A cysteine that follows three acidic residues in a row is the most distinctive residue at this site on the target, a Lactococcus Spx/MgsR family RNA polymerase-binding regulatory protein. The binder is a 122-residue nanobody, numbered sequentially rather than by an antibody scheme. All structures and outcomes here are computed, not measured, and real binding may differ.

Target: MIKIYLSGSCSSCRKAKKWLRKHHIEFEEINLSKDFMEKDDLIKILSLTENGFEDIIATRGKTYASLNYNFDELGLEKAFGLIQENPRLLKRPLIFDEDCLLIGFNEDGIRAFIPPEVRRIELRERLILV

Starting nanobody: EVQLVESGGGLVQPGGSLRLSCAASGFTFEVARMSWVRQAPGKGLEWVADILPVNDKTYYVDSVKGRFTISRDNAKKSLYLQMNSLRAEDTAVYYCARVVPIGRYEFYIAHRGQGTLVTVSS

Predicted complex (target, then binder):
Amino acid sequence: MIKIYLSGSCSSCRKAKKWLRKHHIEFEEINLSKDFMEKDDLIKILSLTENGFEDIIATRGKTYASLNYNFDELGLEKAFGLIQENPRLLKRPLIFDEDCLLIGFNEDGIRAFIPPEVRRIELRERLILV
Amino acid sequence: EVQLVESGGGLVQPGGSLRLSCAASGFTFEVARMSWVRQAPGKGLEWVADILPVNDKTYYVDSVKGRFTISRDNAKKSLYLQMNSLRAEDTAVYYCARVVPIGRYEFYIAHRGQGTLVTVSS
């Protein structure tokens, strides 16, 4: 089941929902103005990111600046608590299932959510400077 | 600094067992999707087993189902592979890996260790 974390005033969120509905793709919507992010969902999202919190935290917003935390140095519990208290910390929308994550709306990227006929697993190696 | 250090490899007779371990550091282990991958002599990498950070999901390549068990201990930041009923074709260097899915059909290896050699021979 595809989930989308969003807010009501987010234009990218509206575009993502419209695209999914147009293509008859079922999804569960969680509005961060009314509901909280589930801890298991945060774990799933982070497991799908290349760079962890850096990929999903809106670091250029006023909320991030006012907190003055480096999320890469926090433990999971403290980072989750801050996100619960400050949902505007999250980039929106966050669209995901077991294998795919899209941060924001992107027409090319959202096509990953079209259901496949057969699941395949292929390994790729890339040079990653760490 | 991300580190993944495998251990527990060795020489074992067919039908025997080994338990591989992987010590992880330098990243948030408890949110990571982890895999064991292997490379037989002269061959490419083969995915073996996968464990999601939400503890109800494991996946295996068909050739090891029923014989291998992947597990994790988030408190110890450790990944394990219990290998039973070993066969000659299981001979390979086994790598502990943090993986990131790329779409529905591909995983990319974000980090892996140096590997531990498993030799199954009479």

Each mutant is built on, and compared with, the best design so far, called the parent sequence.

## Mutant 1: P53→W

Engineered into the parent sequence, P53→W is predicted to loosen binding. This CDR2 proline rests against target helix residues I43 and S47, and with tryptophan there is no reliable pose. The large ring probably doesn't fit so close to the helix.

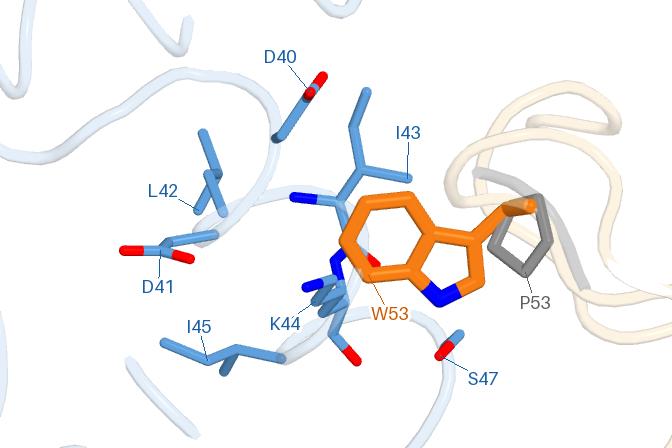
P53→W laid onto the parent's pose, with the old side chain gray, the new one orange and target residues, including I43 and S47, blue. Each close-up shows one of several predicted models, with close polar atoms joined by dashes; the discussion ignores those that don't recur across predictions.

## Mutant 2: A110→G

Predicted binding after A110→G is weaker. A110 in CDR3 has no steady target contact and the mutant can't be placed confidently, so contacts don't explain this. Glycine may make the base of the loop too flexible.

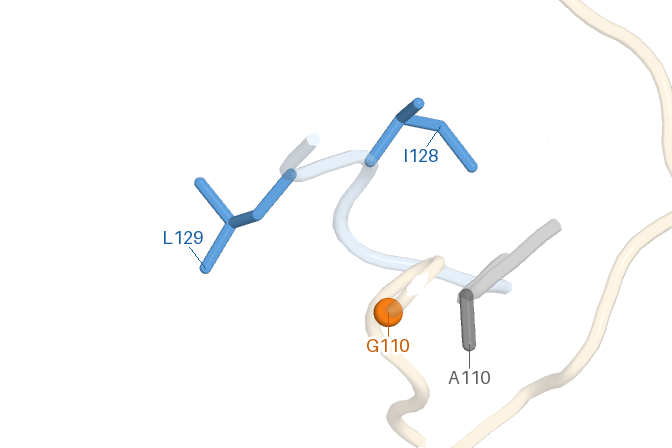
A110→G with target I128 and L129.

## Mutant 3: P101→E and Y105→T

The short version for P101→E with Y105→T: likely worse binding. In the parent's CDR3, P101 sits against target L48 and D99, and Y105 against target P116 and R120. The mutant's pose is uncertain. Glutamate could repel target D99, but losing the aromatic ring could also matter.

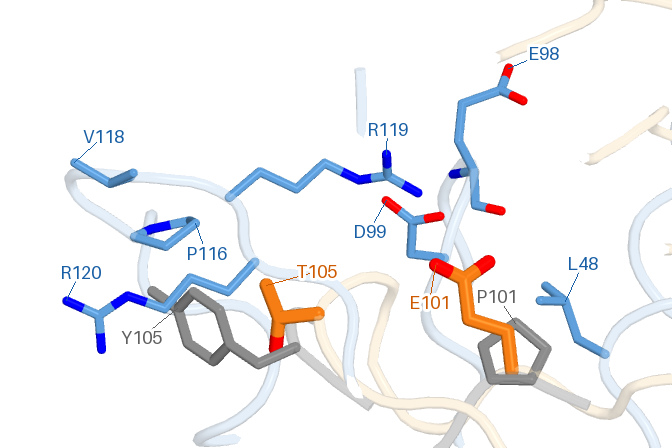
P101→E and Y105→T laid onto the parent's pose, with target L48, D99, P116 and R120.

## Mutant 4: N55→G and A110→V

N55→G with A110→V is predicted to make the nanobody a less potent binder. Neither N55 in CDR2 nor A110 consistently touches the target, and no dependable complex emerges, so the contacts offer no explanation.

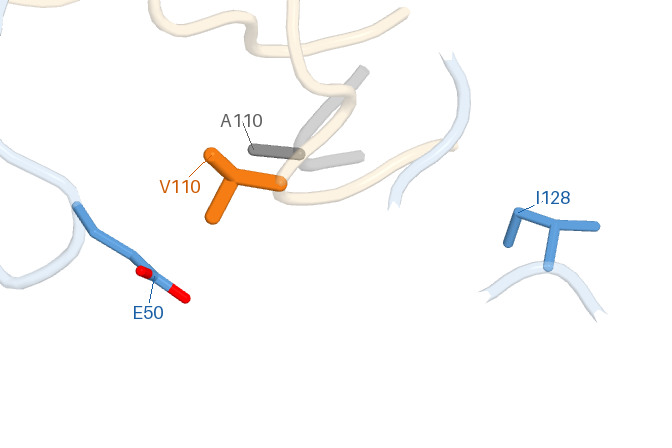
A110→V with target E50 and I128.

## Mutant 5: R104→I

Consider R104→I. Relative to the parent sequence, computed affinity is lowered. This CDR3 arginine forms a salt bridge with target D97, lies against target C100 and P116, and hydrogen-bonds to the backbone of target A112. Isoleucine can make neither polar interaction, which may be why the mutant has no convincing pose.

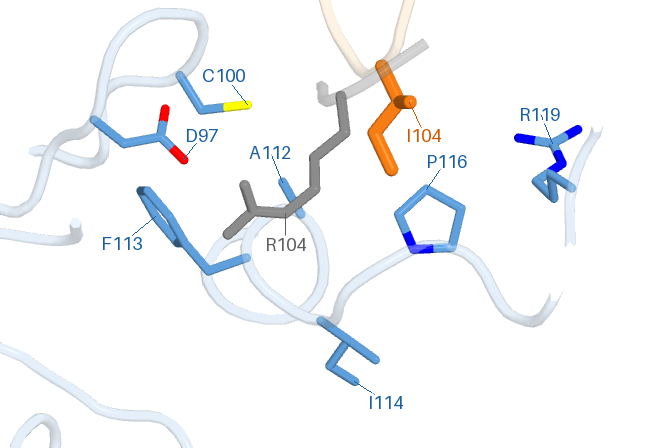
R104→I with target D97, C100, A112 and P116.

## Mutant 6: I102→P

The binder with I102→P roughly matches the parent sequence in predicted binding. I102 in CDR3 leans on target R126, while proline finds no steady partner, so that contact seems dispensable here. I102 stays.

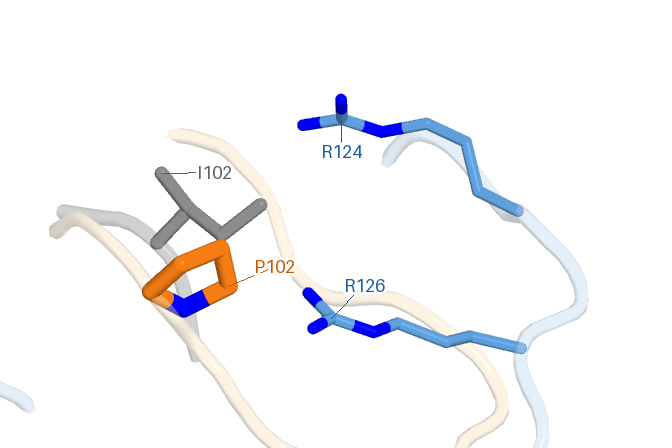
I102→P with target R124 and R126.

## Mutant 7: P101→D and F107→Y

Built into the parent sequence, P101→D and F107→Y loosen modelled binding. Aspartate replaces the proline beside target L48 and D99, while F107, also in CDR3, only grazes target L123 and R124. Repulsion from target D99 is plausible, but the pose is unresolved and either mutation could be responsible.

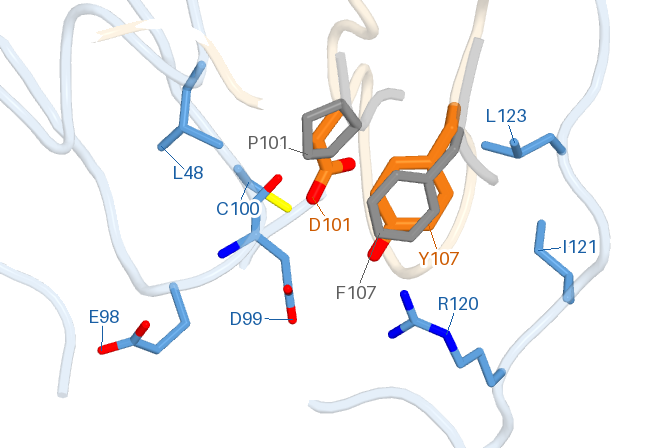
P101→D and F107→Y with target L48, D99 and L123.

## Mutant 8: P101→L

Binding after P101→L is expected to be weaker. Leucine is uncharged and might suit target L48, yet it gives no trustworthy pose. This suggests that proline's compact shape or backbone constraint matters, beyond simply avoiding a negative charge.

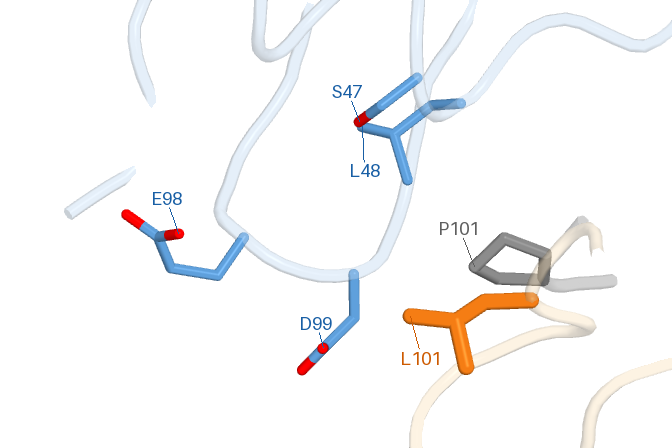
P101→L with target L48 and D99.

## Mutant 9: Y108→K

In short, the prediction for Y108→K is better binding. The CDR3 tyrosine hydrogen-bonds to target E50 and lies against target E50 and I128. Lysine makes a salt bridge with that glutamate instead, a likely source of the gain. The pose also shifts, and binder Y105 picks up target L123. K108 is carried forward.

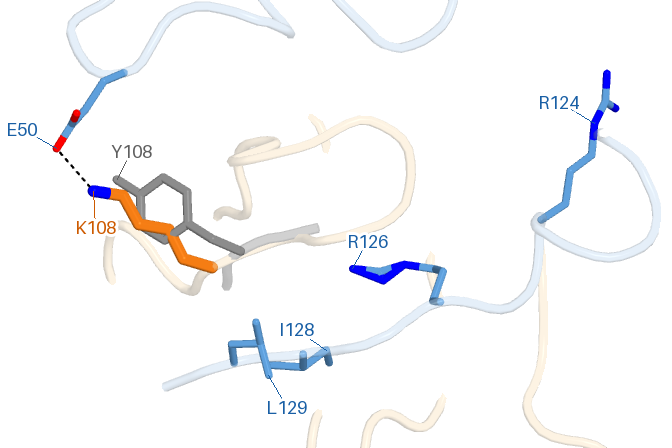
Y108→K with target E50 and I128.

## Mutant 10: G103→N and E106→Q

G103→N with E106→Q is predicted to make the nanobody a more potent binder. In CDR3, G103 has no steady contact, whereas asparagine brushes target D99. E106 only skims target L127 in this parent, whereas glutamine settles against target I128. Binder V100 also gains contact with target T49. A neutral side chain at 106 may suit the hydrophobic end of the target better, though neither mutation is tested alone. Both join the parent sequence.

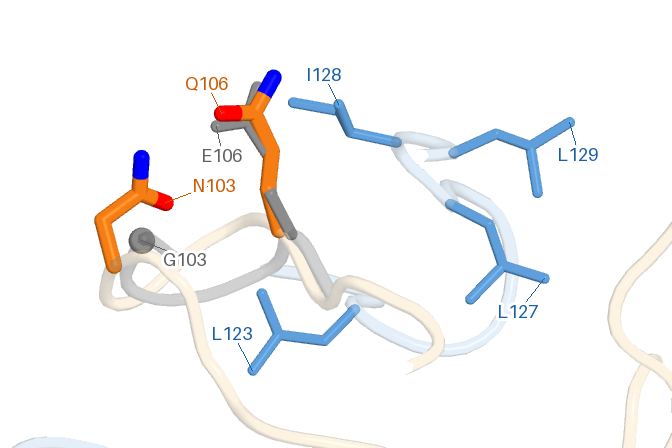
G103→N and E106→Q with target L127, I128 and L129.

## Mutant 11: R98→Y

Take R98→Y. Predicted affinity falls relative to the parent sequence. R98, at the start of CDR3, hydrogen-bonds to the backbone of target E50, while tyrosine makes no lasting contact. Binder V54 gains target K44, but binder R33 loses its salt bridge to target D99, and binder V100 and R104 come off target T49 and P116, respectively. The arginine may help position the whole loop.

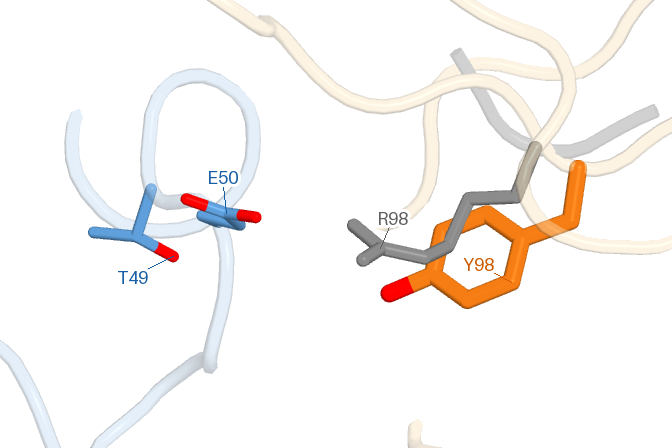
R98→Y with target T49 and E50.

## Mutant 12: V31→F and V100→G

The binder with V31→F and V100→G falls far short of the parent sequence in predicted binding. V31 in CDR1 nestles among target I43, L46 and L76, and V100 in CDR3 meets target T49 and E50. The mutant has no well-defined pose. Phenylalanine may overfill the hydrophobic patch while glycine removes packing, but the effects can't be separated.

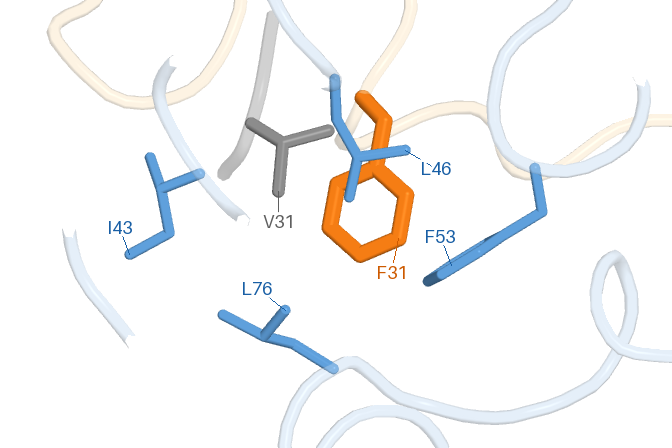
V31→F with target I43, L46, F53 and L76.

## Mutant 13: R98→N and Y105→F

Introduced together, R98→N and Y105→F are predicted to loosen binding. The short asparagine loses the hydrogen bond to the backbone of target E50, and binder V100 leaves target T49. Y105 barely reaches target P116, L123 and R126, whereas F105 makes a backbone hydrogen bond with target R126. Binder V54 again gains target K44. The resemblance to R98→Y points toward position 98 without proving it.

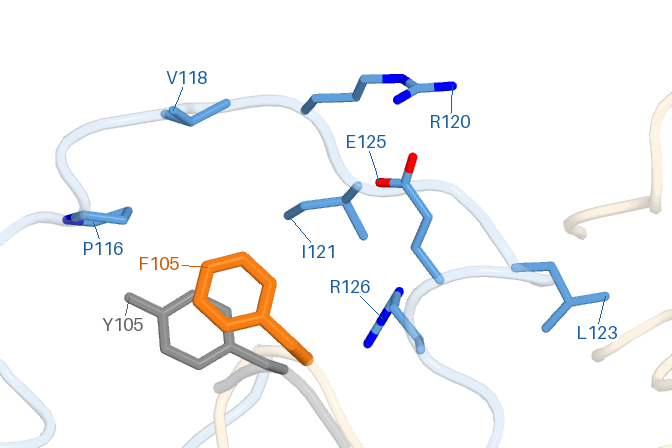
Y105→F with target P116, L123 and R126.

## Mutant 14: Y105→R

Modelled binding after Y105→R is about the same. Tyrosine's glancing contacts give way to a backbone hydrogen bond with target I128, while binder K108 loses packing against target E50. These changes may cancel out. Y105 stays.

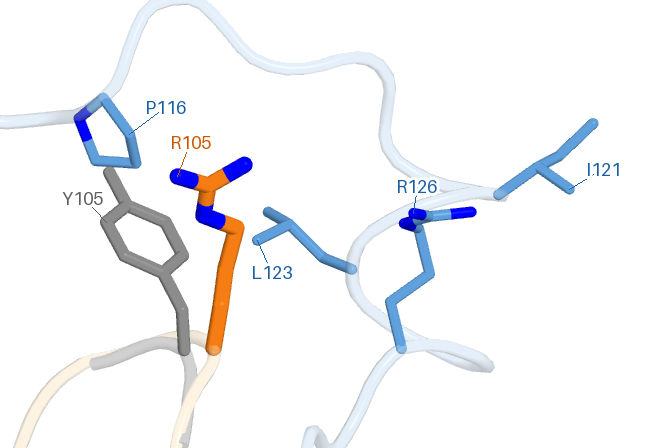
Y105→R with target P116, L123 and R126.

## Mutant 15: R104→M and Y105→M

The short version for R104→M with Y105→M: worse binding is expected. M104 touches target D99 and P116 but lacks arginine's salt bridge to target D97 and hydrogen bond to target A112. M105 rests on target L123. Binder R33 also loses its bridge to target D99, and binder V54 its contact with target D40. As with R104→I, hydrophobic bulk seems a poor substitute for arginine, although Y105→M may contribute.

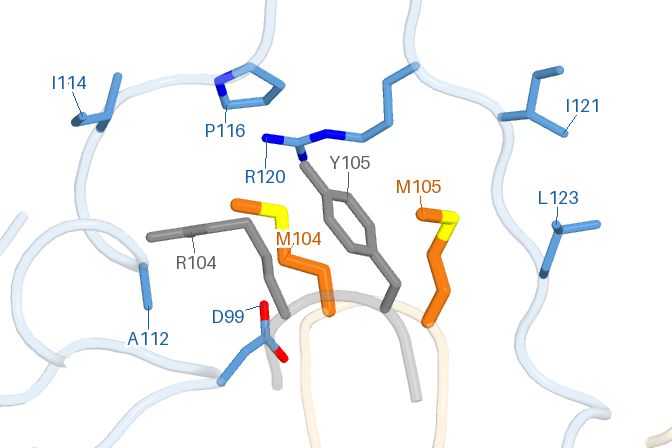
R104→M and Y105→M with target D99, A112, P116 and L123.

## Mutant 16: R33→D and F107→Y

R33→D with F107→Y is predicted to leave the nanobody a far less potent binder. R33 in CDR1 pairs with target D99 while sitting near the like charge of target R124, and aspartate switches to pairing with that arginine. Y107 keeps the backbone hydrogen bond to target I128, adds hydrogen bonds to target R124 and V130, and contacts target L127.

Elsewhere, binder D50 and Q106 gain packing near the target's C-terminus, while binder V100 and K108 lose it at target T49 and E50. The gains don't explain so large a drop. An acid facing the target's acidic loop may be costly, but neither mutation is isolated.

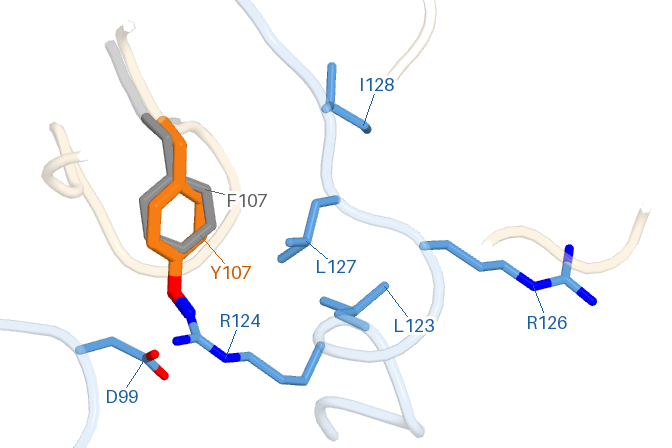
F107→Y with target R124, L127 and I128.

## Mutant 17: A32→S and V99→I

Consider A32→S with V99→I. Computed affinity is essentially neither raised nor lowered. Position 32 in CDR1 has no steady contact either way, and position 99 in CDR3 gives up only a faint touch on target S47. Binder E30 gains a hydrogen bond to the backbone of target L76, perhaps offsetting the lost contacts of binder R33 and V100 with target D99 and T49. Neither mutation is kept.

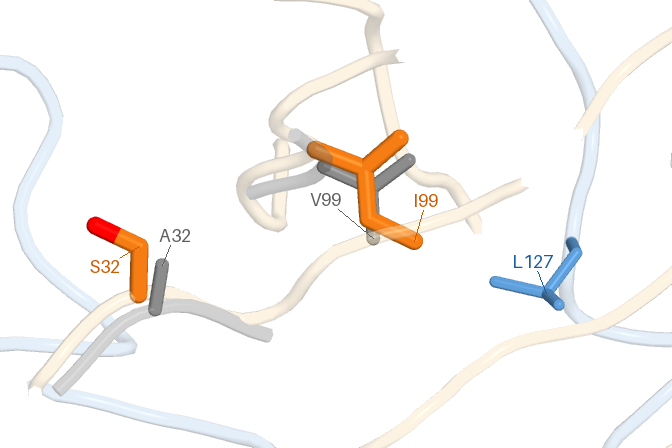
A32→S and V99→I with target L127.

## Mutant 18: A110→L

The binder with A110→L is predicted to outbind the parent sequence. Leucine reaches target E50, where alanine has no steady contact. In CDR2, V54 gains target K44 and Y59 gains target E98, although binder R98 loses its hydrogen bond and binder K108 its packing at target E50. Extra reach plausibly helps, which would fit the poorer predictions for glycine and the shorter valine, though both come from an earlier parent and valine is paired with N55→G. L110 is kept.

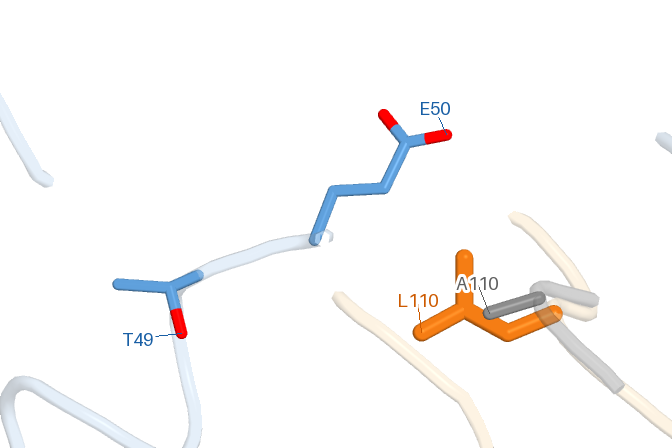
A110→L with target T49 and E50.

## What the target wants

The best design overall carries G103→N, E106→Q, Y108→K and A110→L. Its predicted binding is far better than the starting nanobody's, and its interface is modelled with confidence.

Final nanobody: EVQLVESGGGLVQPGGSLRLSCAASGFTFEVARMSWVRQAPGKGLEWVADILPVNDKTYYVDSVKGRFTISRDNAKKSLYLQMNSLRAEDTAVYYCARVVPINRYQFKILHRGQGTLVTVSS

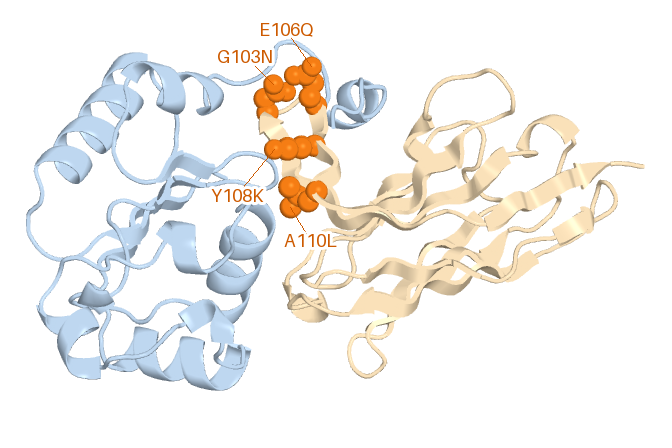
The whole final complex, with the target pale blue, the binder pale orange and the side chains that differ from the start as orange spheres.

The predictions favor positive side chains facing the target's acidic loops. Binder R104, R33 and K108 pair with target D97, D99 and E50, respectively, with single mutations supporting positions 104 and 108. Binder K57 and Y59 engage target E98, though neither is varied.

Against the target helix bearing I43 and S47, the favored designs keep compact nonpolar residues: binder V31, P53 and V54. In CDR3, the predictions prefer proline at 101, leucine at 110 and the N103/Q106 pair. Arginine is preferred at 98 too, even though its hydrogen bond is absent from the final model. The target's hydrophobic tail is also held, with binder V37, W47 and I109 against target I128, and binder F107 and I109 making backbone hydrogen bonds to target L129. Binder positions 32, 99, 102 and 105 tolerate at least one alternative.

The predictions argue against a bulky ring at binder position 53, hydrophobic replacements for R104, glycine at 110 and replacing P101. With less certainty, because the mutations come in pairs, they also disfavor phenylalanine at 31, glycine at 100 and an acid at 33.